# Fitting a helical minibinder to a lipocalin-like protein

An arginine, with a long greasy stem and a positively charged tip, sits on a loop of this target, a lipocalin-like domain-containing protein from Bacteroidota. The site also includes a leucine and an isoleucine on another loop, and several lysines.

The target sequence is: MKKFLLTALIVFASTAGYAQKIDVDKDSGLITVDGRSYAKLIKENAPGQLGINKNFTITNLAGDELLYFVFTQEPERNRMGYETGKILTYYTLNFINSGGTGRRNGTMRAGGAAKLVAKNKLIVDGQIDPAAEKKFLLKYRNR

The starting binder, 93 residues long, is: EDDLFKEVLKNEESIVKVLKEFGEDLMKAKDDDEYDKVFNKYQSALALIGKKPEYYKGIEDVLKEYLEIAKEKGNEELYDDFKDMLKYVEKRQ

This is the structural model for those sequences.
């Protein structure tokens, strides 16, 4: 009785719009998707930002580097070319093997970077999937 | 958000105020998405503060305060972030 009720509830909750559980291990950088090993993340301090922002390197499980997230800042400028006093913050995304580049506005942490990679299914069989990359870069243009 | 970078440009007192507000907002965040939203809200101010090493000594106490709060509350993410900021500031004096 109790075992059936618990099993039925778990299955229903899993199919009722449950988002993937994407985690990054703090020590190893292992990215898991629903508990399965997916990729690895290496974080390094980005310069000049009180040390709170990071660059990320996404590797496959073998450690081959696939994608860089580069923390990027520039002064905001108005249409006349004058600085507004605001700093624009974004990540420049560099696909290492293809040379493709993208841009994701705002900041993110390791968990955010992992979610972006996993949810867009960028890595298949230890390599960047070219179709997924193309679709991704249409959404995250580096303009 | 827009008013934050104006406040940061004024003086040390305003910079300390902004960092305290940043720390308080981070403590209120209940998940990664809320935490990231706070980082995005303060990003311009933090970038400008990072370019003003003449204020690093004056903000050190605020960074230590939130480091201790994070330790006391068991907030590992807040602890790691303020530890990184304190290291950054200490190395550049």
């Amino acid at each position: 009785m109790k075992k059936f009720l618990l099993t039925a509830l778990i299955v229903f909750a899993s199919t009722a719009g449950y988002a993937q559980k994407i985690d990054v291990d703090k020590d190893s950088g292992l990215i898991t998707v629903d508990g399965r090993s997916y990729a690895k993340l290496i974080k390094e301090n980005a310069p000049g930002q009180l040390g709170i922002n990071k660059n990320f390197t996404i590797t496959n499980l073998a450690g081959d580097e696939l994608l860089y997230f580069v923390f990027t800042q520039e002064p905001e400028r108005n249409r006349m070319g004058y600085e507004t006093g605001k700093i624009l913050t974004y990540y420049t995304l560099n696909f290492i093997n293809s040379g493709g580049t993208g841009r994701r506005n705002g900041t993110m942490r390791a968990g955010g970077a992992a979610k972006l990679v996993a949810k867009n299914k960028l890595i298949v069989d230890g390599q960047i999937d070219p179709a997924a990359e193309k679709k991704f870069l249409l959404k995250y243009r580096n303009r | 958000e827009d008013d934050l970078f104006k406040e940061v440009l004024k003086n040390e007192e305003s910079i300390v105020k902004v960092l305290k507000e940043f720390g308080e907002d981070l403590m209120k965040a209940k998940d990664d998405d809320e935490y990231d939203k706070v980082f995005n809200k303060y990003q311009s101010a933090l970038a400008l503060i990072g370019k003003k090493p003449e204020y690093y000594k004056g903000i050190e106490d605020v960074l230590k305060e939130y480091l201790e709060i994070a330790k006391e509350k068991g907030n590992e993410e807040l602890y790691d972030d303020f530890k990184d900021m304190l290291k950054y500031v200490e190395k550049r004096q």

All structures and binding effects here are computed estimates, which only experiments could confirm. Each round makes one or two swaps in the best design so far, called the incumbent, and compares the result with it.

## Around the target's Arg109 and Ile87

Tyr35, on the binder's third helix, rests against the target's Arg109. What happens when Tyr35Phe removes its hydroxyl? Predicted binding is unchanged, and the incumbent stays. The phenylalanine only grazes Arg109, which suggests that close contact from this ring adds little.

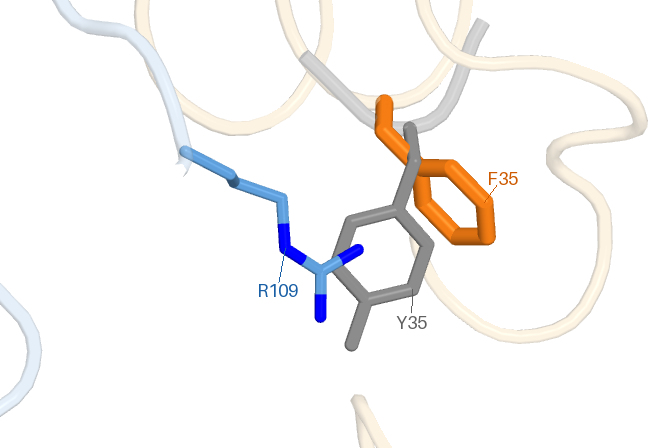
Tyr35Phe beside the target's Arg109, with the old side chain in gray, the new one in orange and the target in blue. Only one of the repeated predictions is pictured each time, with dashes for its possible hydrogen bonds; the text goes by what most predictions agree on, which may be fewer bonds.

On the same helix, Ser44 forms a hydrogen bond with the backbone of the target's Ile87. How does the longer, charged side chain of Ser44Glu fare? It ranks about level and is not kept. The glutamate lies against Ile87 without that hydrogen bond, while the binder's Phe22 and Asp81 come to touch the target's Ile52. The gains and the loss may simply cancel.

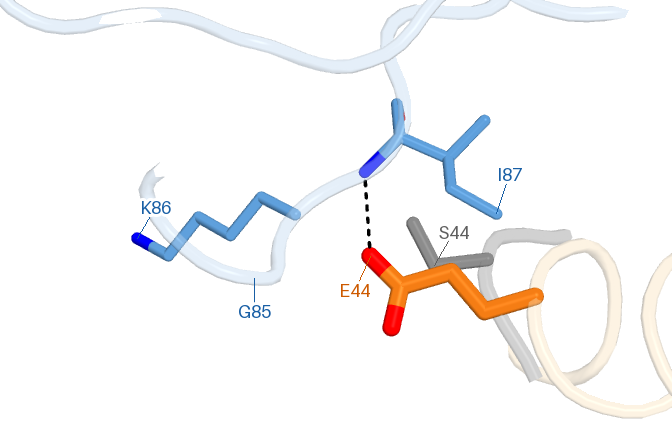
Ser44Glu with the target's Gly85, Lys86 and Ile87.

Glu77, on the binder's fifth helix, leans on the target's Arg109 and forms a salt bridge with it. What does Glu77Leu do by taking away the charge? Computed binding holds steady, so the incumbent remains. The leucine finds no lasting partner, and the bridge from the binder's Glu76 to the target's Lys26 also disappears. Both bridges seem dispensable, perhaps because neighbouring acids already pair with the same target residues.

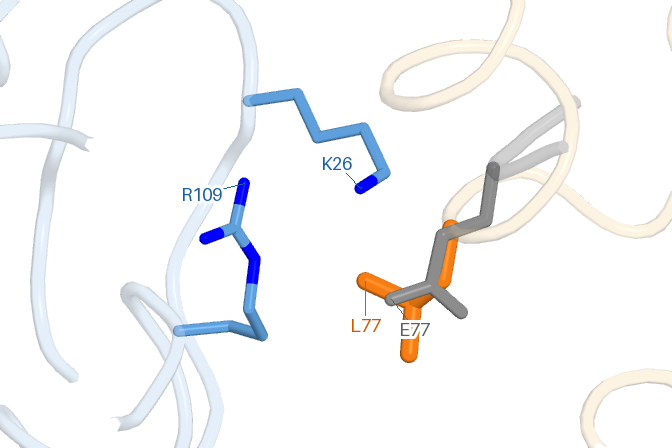
Glu77Leu with the target's Lys26 and Arg109.

One helical turn along, the binder's Asp81 also bridges to the target's Arg109. Does it matter if Asp81Glu lengthens this acid by one carbon? The predicted effect is positive, and the variant becomes the incumbent.

Glu81 keeps the bridge. Elsewhere, the binder's Asp32 now meets the target's Gly111, and its Asp36 meets the target's Met108. The salt bridges from the binder's Glu76 and Glu77 are lost, as is the contact of its Tyr88 with the target's Gly48. The extra reach may let the binder settle more comfortably around the arginine, and glutamate also generally suits a helix better than aspartate.

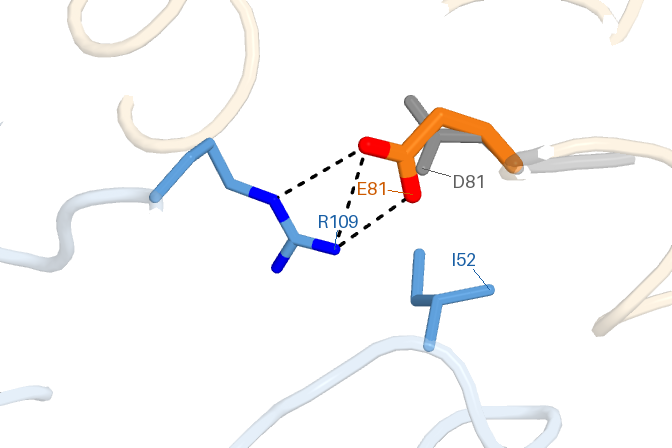
Asp81Glu with the target's Ile52 and Arg109.

## The loops that carry the target's Thr107 and Leu50

The binder's Asn40 touches the target's Gly106 and Thr107 and hydrogen-bonds to the Thr107 backbone, while Tyr56, on the fourth helix, contacts the target's Leu50. What follows when Asn40Tyr and Tyr56Val come together? Computed binding goes down sharply, and both are discarded. The complex can no longer be modelled reliably. A bulky ring may not fit where a small amide met the backbone, or valine may be too short to replace tyrosine, but this round cannot separate the two.

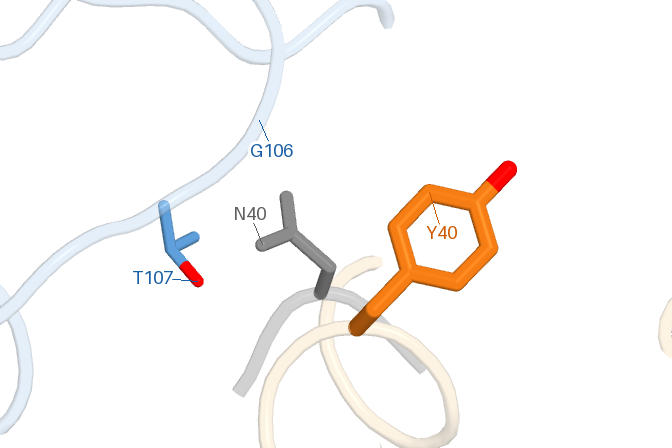
Asn40Tyr with the target's Gly106 and Thr107.

Met85, on the binder's fifth helix, nestles against the target's Leu50 and Ile52. How does Met85Phe, which trades one hydrophobic side chain for another, compare? It ranks far worse and is dropped.

The ring still reaches both residues, but the binder's Asp32 loses the target's Gly111, and its Asp36 loses both Met108 and a hydrogen bond to the Arg109 backbone. Salt bridges to Arg109 appear from the binder's Asp32 and Glu77, and its Glu76 touches the target's Lys26. One reading is that a rigid ring cannot mould itself to this patch as methionine does.

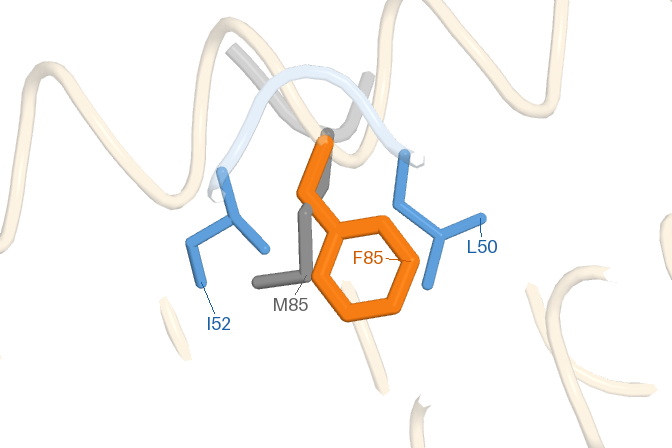
Met85Phe with the target's Leu50 and Ile52.

In the incumbent, Asp36 touches the target's Met108 and hydrogen-bonds to the Arg109 backbone, and Tyr88 covers the target's Leu50 and Gly51. What is the effect of pairing Asp36Phe with Tyr88Thr? The pair is predicted to destabilize the complex greatly, and neither swap is kept. No trustworthy arrangement of the two chains emerges. Phenylalanine's side chain cannot make that hydrogen bond and threonine offers much less surface than tyrosine, so either or both could be responsible.

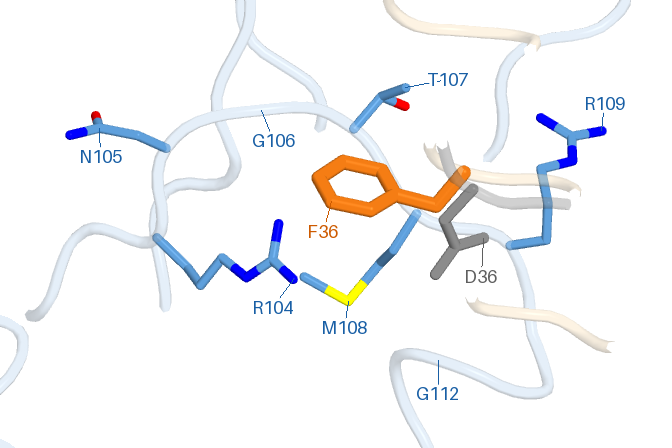
Asp36Phe, overlaid on the incumbent's pose, with the target's stretch from Arg104 to Arg109 and its Gly112.

The binder's Ile49, on the third helix, sits against the target's Leu50. Can Ile49Leu, which merely moves a branch in the side chain, make a difference? Predicted binding is reduced, so isoleucine stays. Leucine touches the same residue, and the binder's Glu76 even regains its bridge to the target's Lys26. These contacts do not explain the decline, though a subtle difference in fit is plausible.

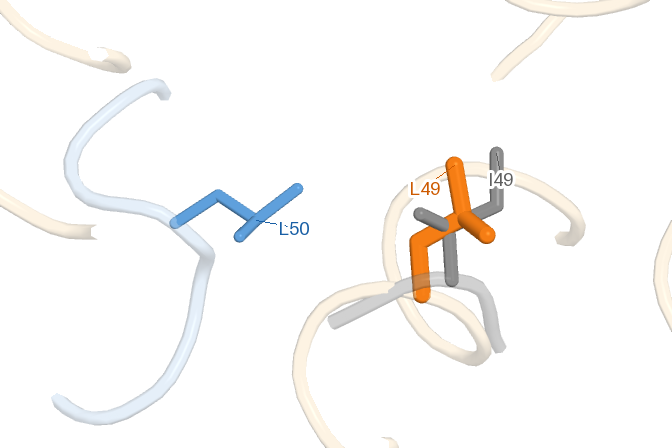
Ile49Leu with the target's Leu50.

Next door, the binder's Gly50 only brushes the target's Leu50. What does Gly50Ser achieve by adding a small polar side chain? The variant ranks worse and is set aside.

Serine touches the target's Gly48 and Gln49 and hydrogen-bonds to the backbone of Gln49 and Leu50. The binder's Leu46 also reaches that Gln49, and its Glu77 bridges to the target's Arg109 again. Added contacts are thus no guarantee of a better prediction. Perhaps glycine leaves room that the loop needs, or adopts a backbone shape that serine finds awkward.

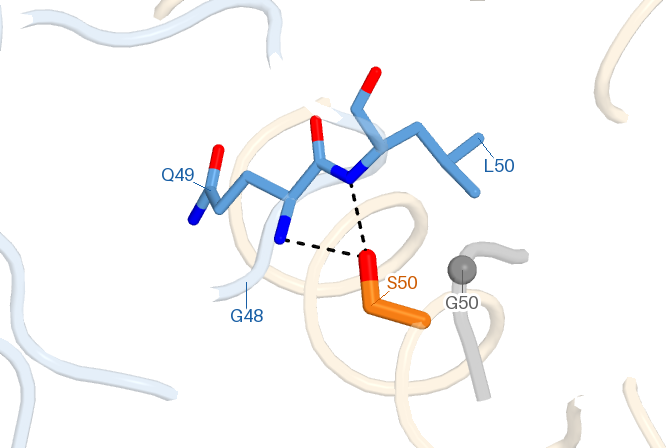
Gly50Ser with the target's Gly48, Gln49 and Leu50.

Ala47, in the binder's third helix, contacts the target's Gln49. How does the design respond to Ala47Pro? The predicted effect is strongly negative, and the swap is rejected. The binder's placement becomes uncertain. Proline lacks the backbone hydrogen that a helix relies on, so it probably distorts a helix that supplies much of the interface.

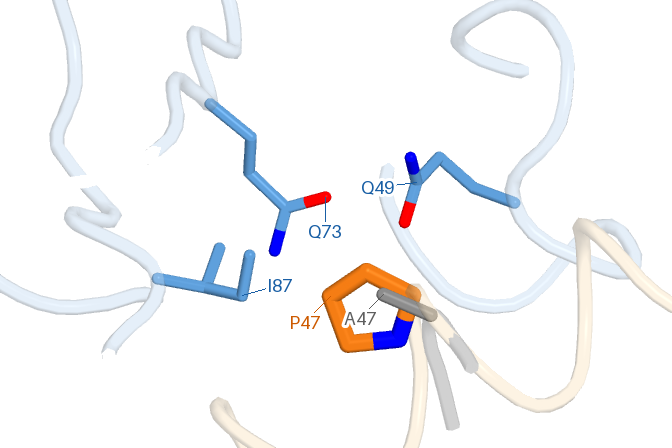
Ala47Pro with the target's Gln49, Gln73 and Ile87.

Back at the binder's Met85, the partners are still the target's Leu50 and Ile52. What if Met85Glu keeps a flexible side chain but gives it a charge? Computed binding falls steeply, and methionine is retained. No dependable model of the complex is found. The likely cost is that a carboxylate must give up water to sit beside hydrocarbon groups that offer it nothing in return.

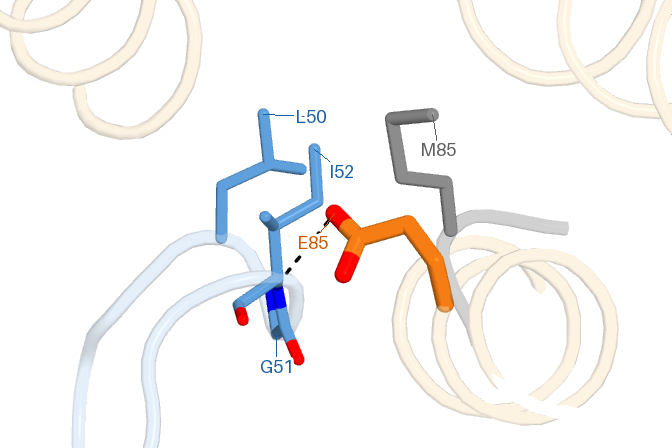
Met85Glu with the target's Leu50, Gly51 and Ile52.

## From the target's Gly111 across to Gln49

Asp32, on the binder's third helix, lies against Gly111 in a helix of the target. What comes of Asp32Val, which makes this position nonpolar? The swap is predicted to stabilize the complex, and Val32 joins Glu81 in a new incumbent. Valine touches the same glycine, so the contacts alone give no reason. A glycine leaves the helix surface exposed, and a compact hydrophobic group may cover it more cheaply than a water-loving acid.

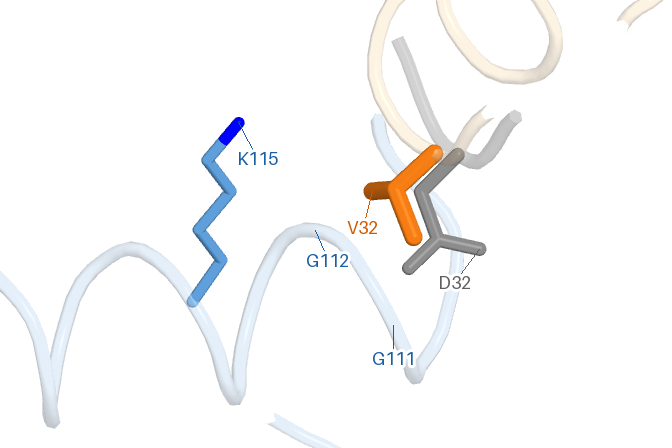
Asp32Val with the target's Gly111, Gly112 and Lys115.

With Val32 in place, the binder's Met85 still meets the target's Leu50 and Ile52. How does Met85Phe do in this setting? Predicted binding is greatly reduced, and the incumbent stands. The ring keeps both contacts, and the binder's Leu46 gains one with Ile52. The losses around the target's Arg109 seen earlier do not recur, so they are unlikely to be the whole explanation.

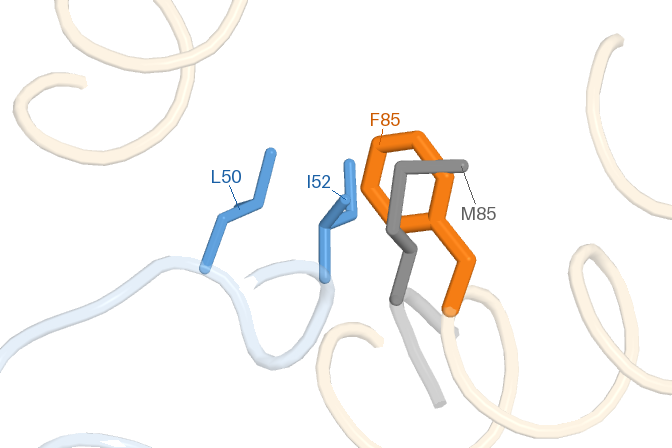
Met85Phe in the Val32 design, with the target's Leu50 and Ile52.

Glu1, at the binder's amino terminus, has no regular partner, and Ala47 now only skims the target's Gln49. What do Glu1Met and Ala47Tyr do together? Computed binding goes up, and both swaps are carried forward.

Tyr47 spreads across the target's Gln49, Gln73 and Ile87, Met1 forms a backbone-to-backbone hydrogen bond with the target's Gly85, and the binder's Leu46 meets the target's Leu50. Tyrosine, unlike proline, is compatible with a helix and could fill space that alanine leaves empty. Neither swap is tested alone, however, so the credit belongs to the pair.

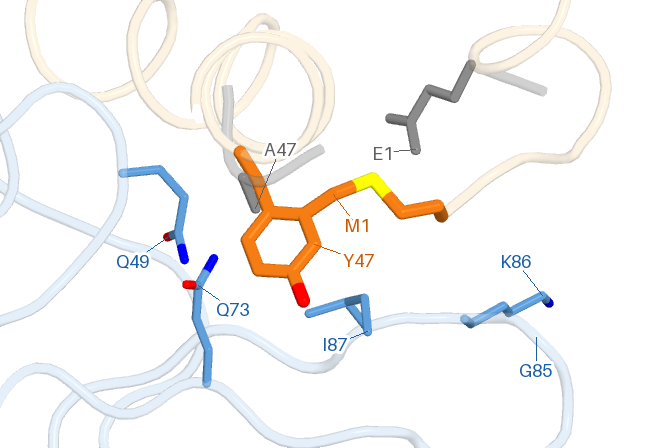
Ala47Tyr and Glu1Met with the target's Gln49, Gln73, Gly85, Lys86 and Ile87.

The new incumbent also holds Met85 against the target's Leu50 and Ile52. What does Met85Phe do alongside Met1 and Tyr47? It ranks far worse and is not adopted. Phenylalanine touches both residues, and the binder's Tyr56 reaches Leu50, but its Ile49 loses that leucine and its Tyr47 loses the target's Gln49. The surrounding changes differ in each background while the penalty persists, which points to the ring's own bulk or stiffness.

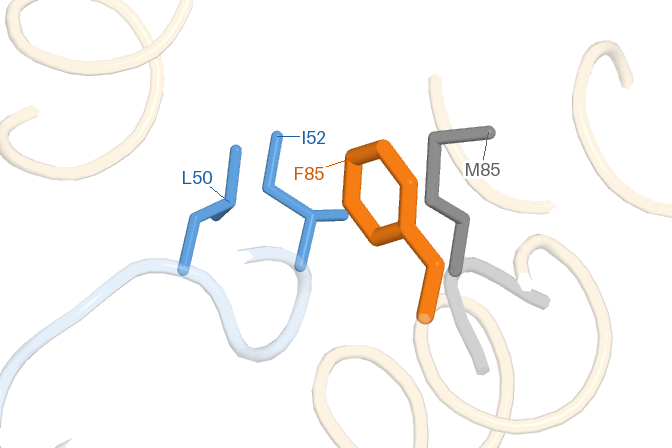
Met85Phe in the Met1 and Tyr47 design, with the target's Leu50 and Ile52.

## Beside the target's Arg109 and Gly85

The binder's Glu77 now makes only glancing contact with the target's Arg109. What changes with the shorter, neutral side chain of Glu77Asn? The predicted effect is neutral, and glutamate stays. Asparagine has no persistent contact with the target. Together with the leucine result, this suggests that position 77 contributes little.

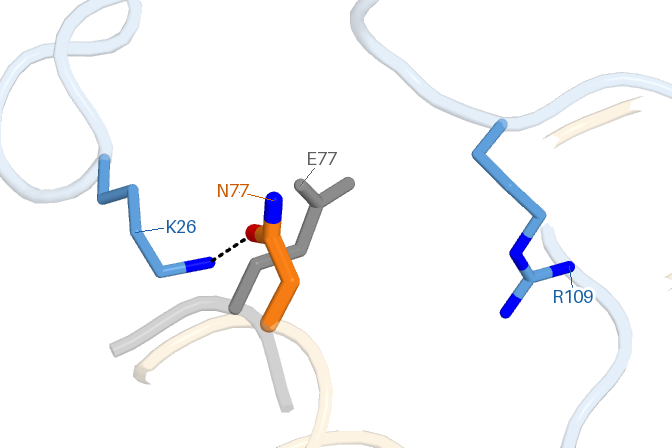
Glu77Asn with the target's Lys26 and Arg109.

Phe5, on the binder's first helix, touched the target's Lys86 in the starting design but has no stable partner in the incumbent. What does Phe5Arg bring? The two designs rank about the same, so the incumbent is kept. Arginine touches the target's Gly85 and hydrogen-bonds to its backbone, while the binder's Leu46 loses the target's Leu50. A hydrogen bond at the rim probably competes with water and yields little net gain.

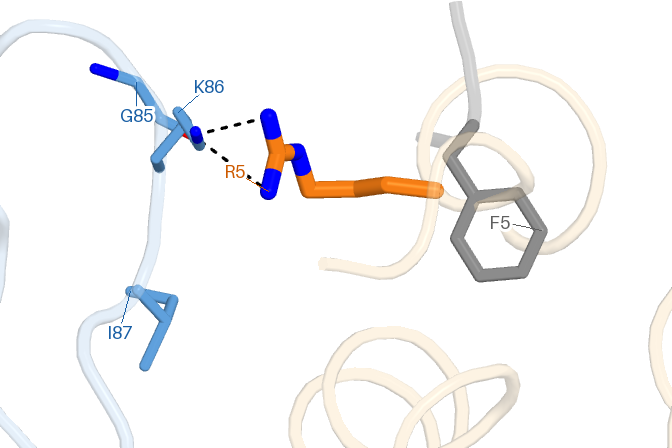
Phe5Arg with the target's Gly85, Lys86 and Ile87.

## What the target wants from a binder

The best design carries Glu1Met, Asp32Val, Ala47Tyr and Asp81Glu. It ranks far better than the start, and its interface is predicted with confidence.

Its sequence is: MDDLFKEVLKNEESIVKVLKEFGEDLMKAKDVDEYDKVFNKYQSALYLIGKKPEYYKGIEDVLKEYLEIAKEKGNEELYDEFKDMLKYVEKRQ

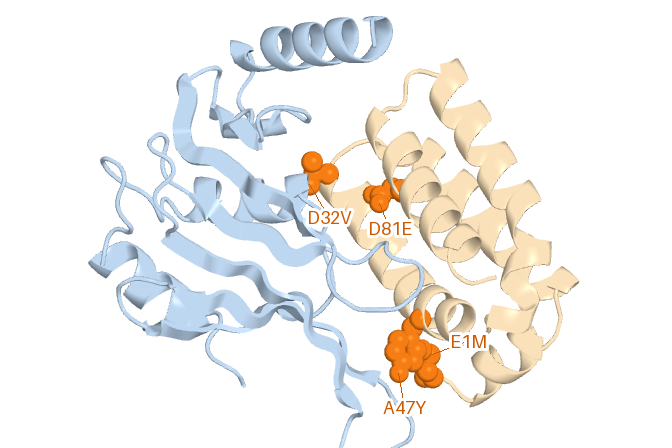
The whole final complex, with the target in pale blue, the binder in pale orange and the side chains that differ from the start as orange spheres.

The predictions favor a carefully shaped hydrophobic surface against the target's Leu50 and Ile52. The binder's Phe39, Leu46, Ile49, Met85 and Tyr88 supply it, with methionine preferred at 85, isoleucine at 49 and glycine at the neighbouring position 50. Tyrosine at 47, covering the target's Gln49, Gln73 and Ile87, is favored in combination with Met1.

Around the target's Arg109, the models prefer glutamate to aspartate at binder position 81, and a small nonpolar valine at 32 against the target's Gly111. The binder's Asp36 and Asn40 hydrogen-bond to the backbone of the arginine's loop and, like Tyr88, look worth keeping, although each is changed only as part of a pair. The binder's Asp33, Asp80 and Asp84 pair with the target's Lys115, Lys26 and Lys54, respectively, but their importance is untested.

Binder positions 5, 35, 44 and 77 tolerate the swaps tried without a predicted gain. The predictions argue most strongly against phenylalanine or glutamate at 85, proline at 47, and the paired swaps that replace Asn40 and Tyr56 or Asp36 and Tyr88. Across this site, they favor side chains that fit the local shape and polarity over those that merely add contacts.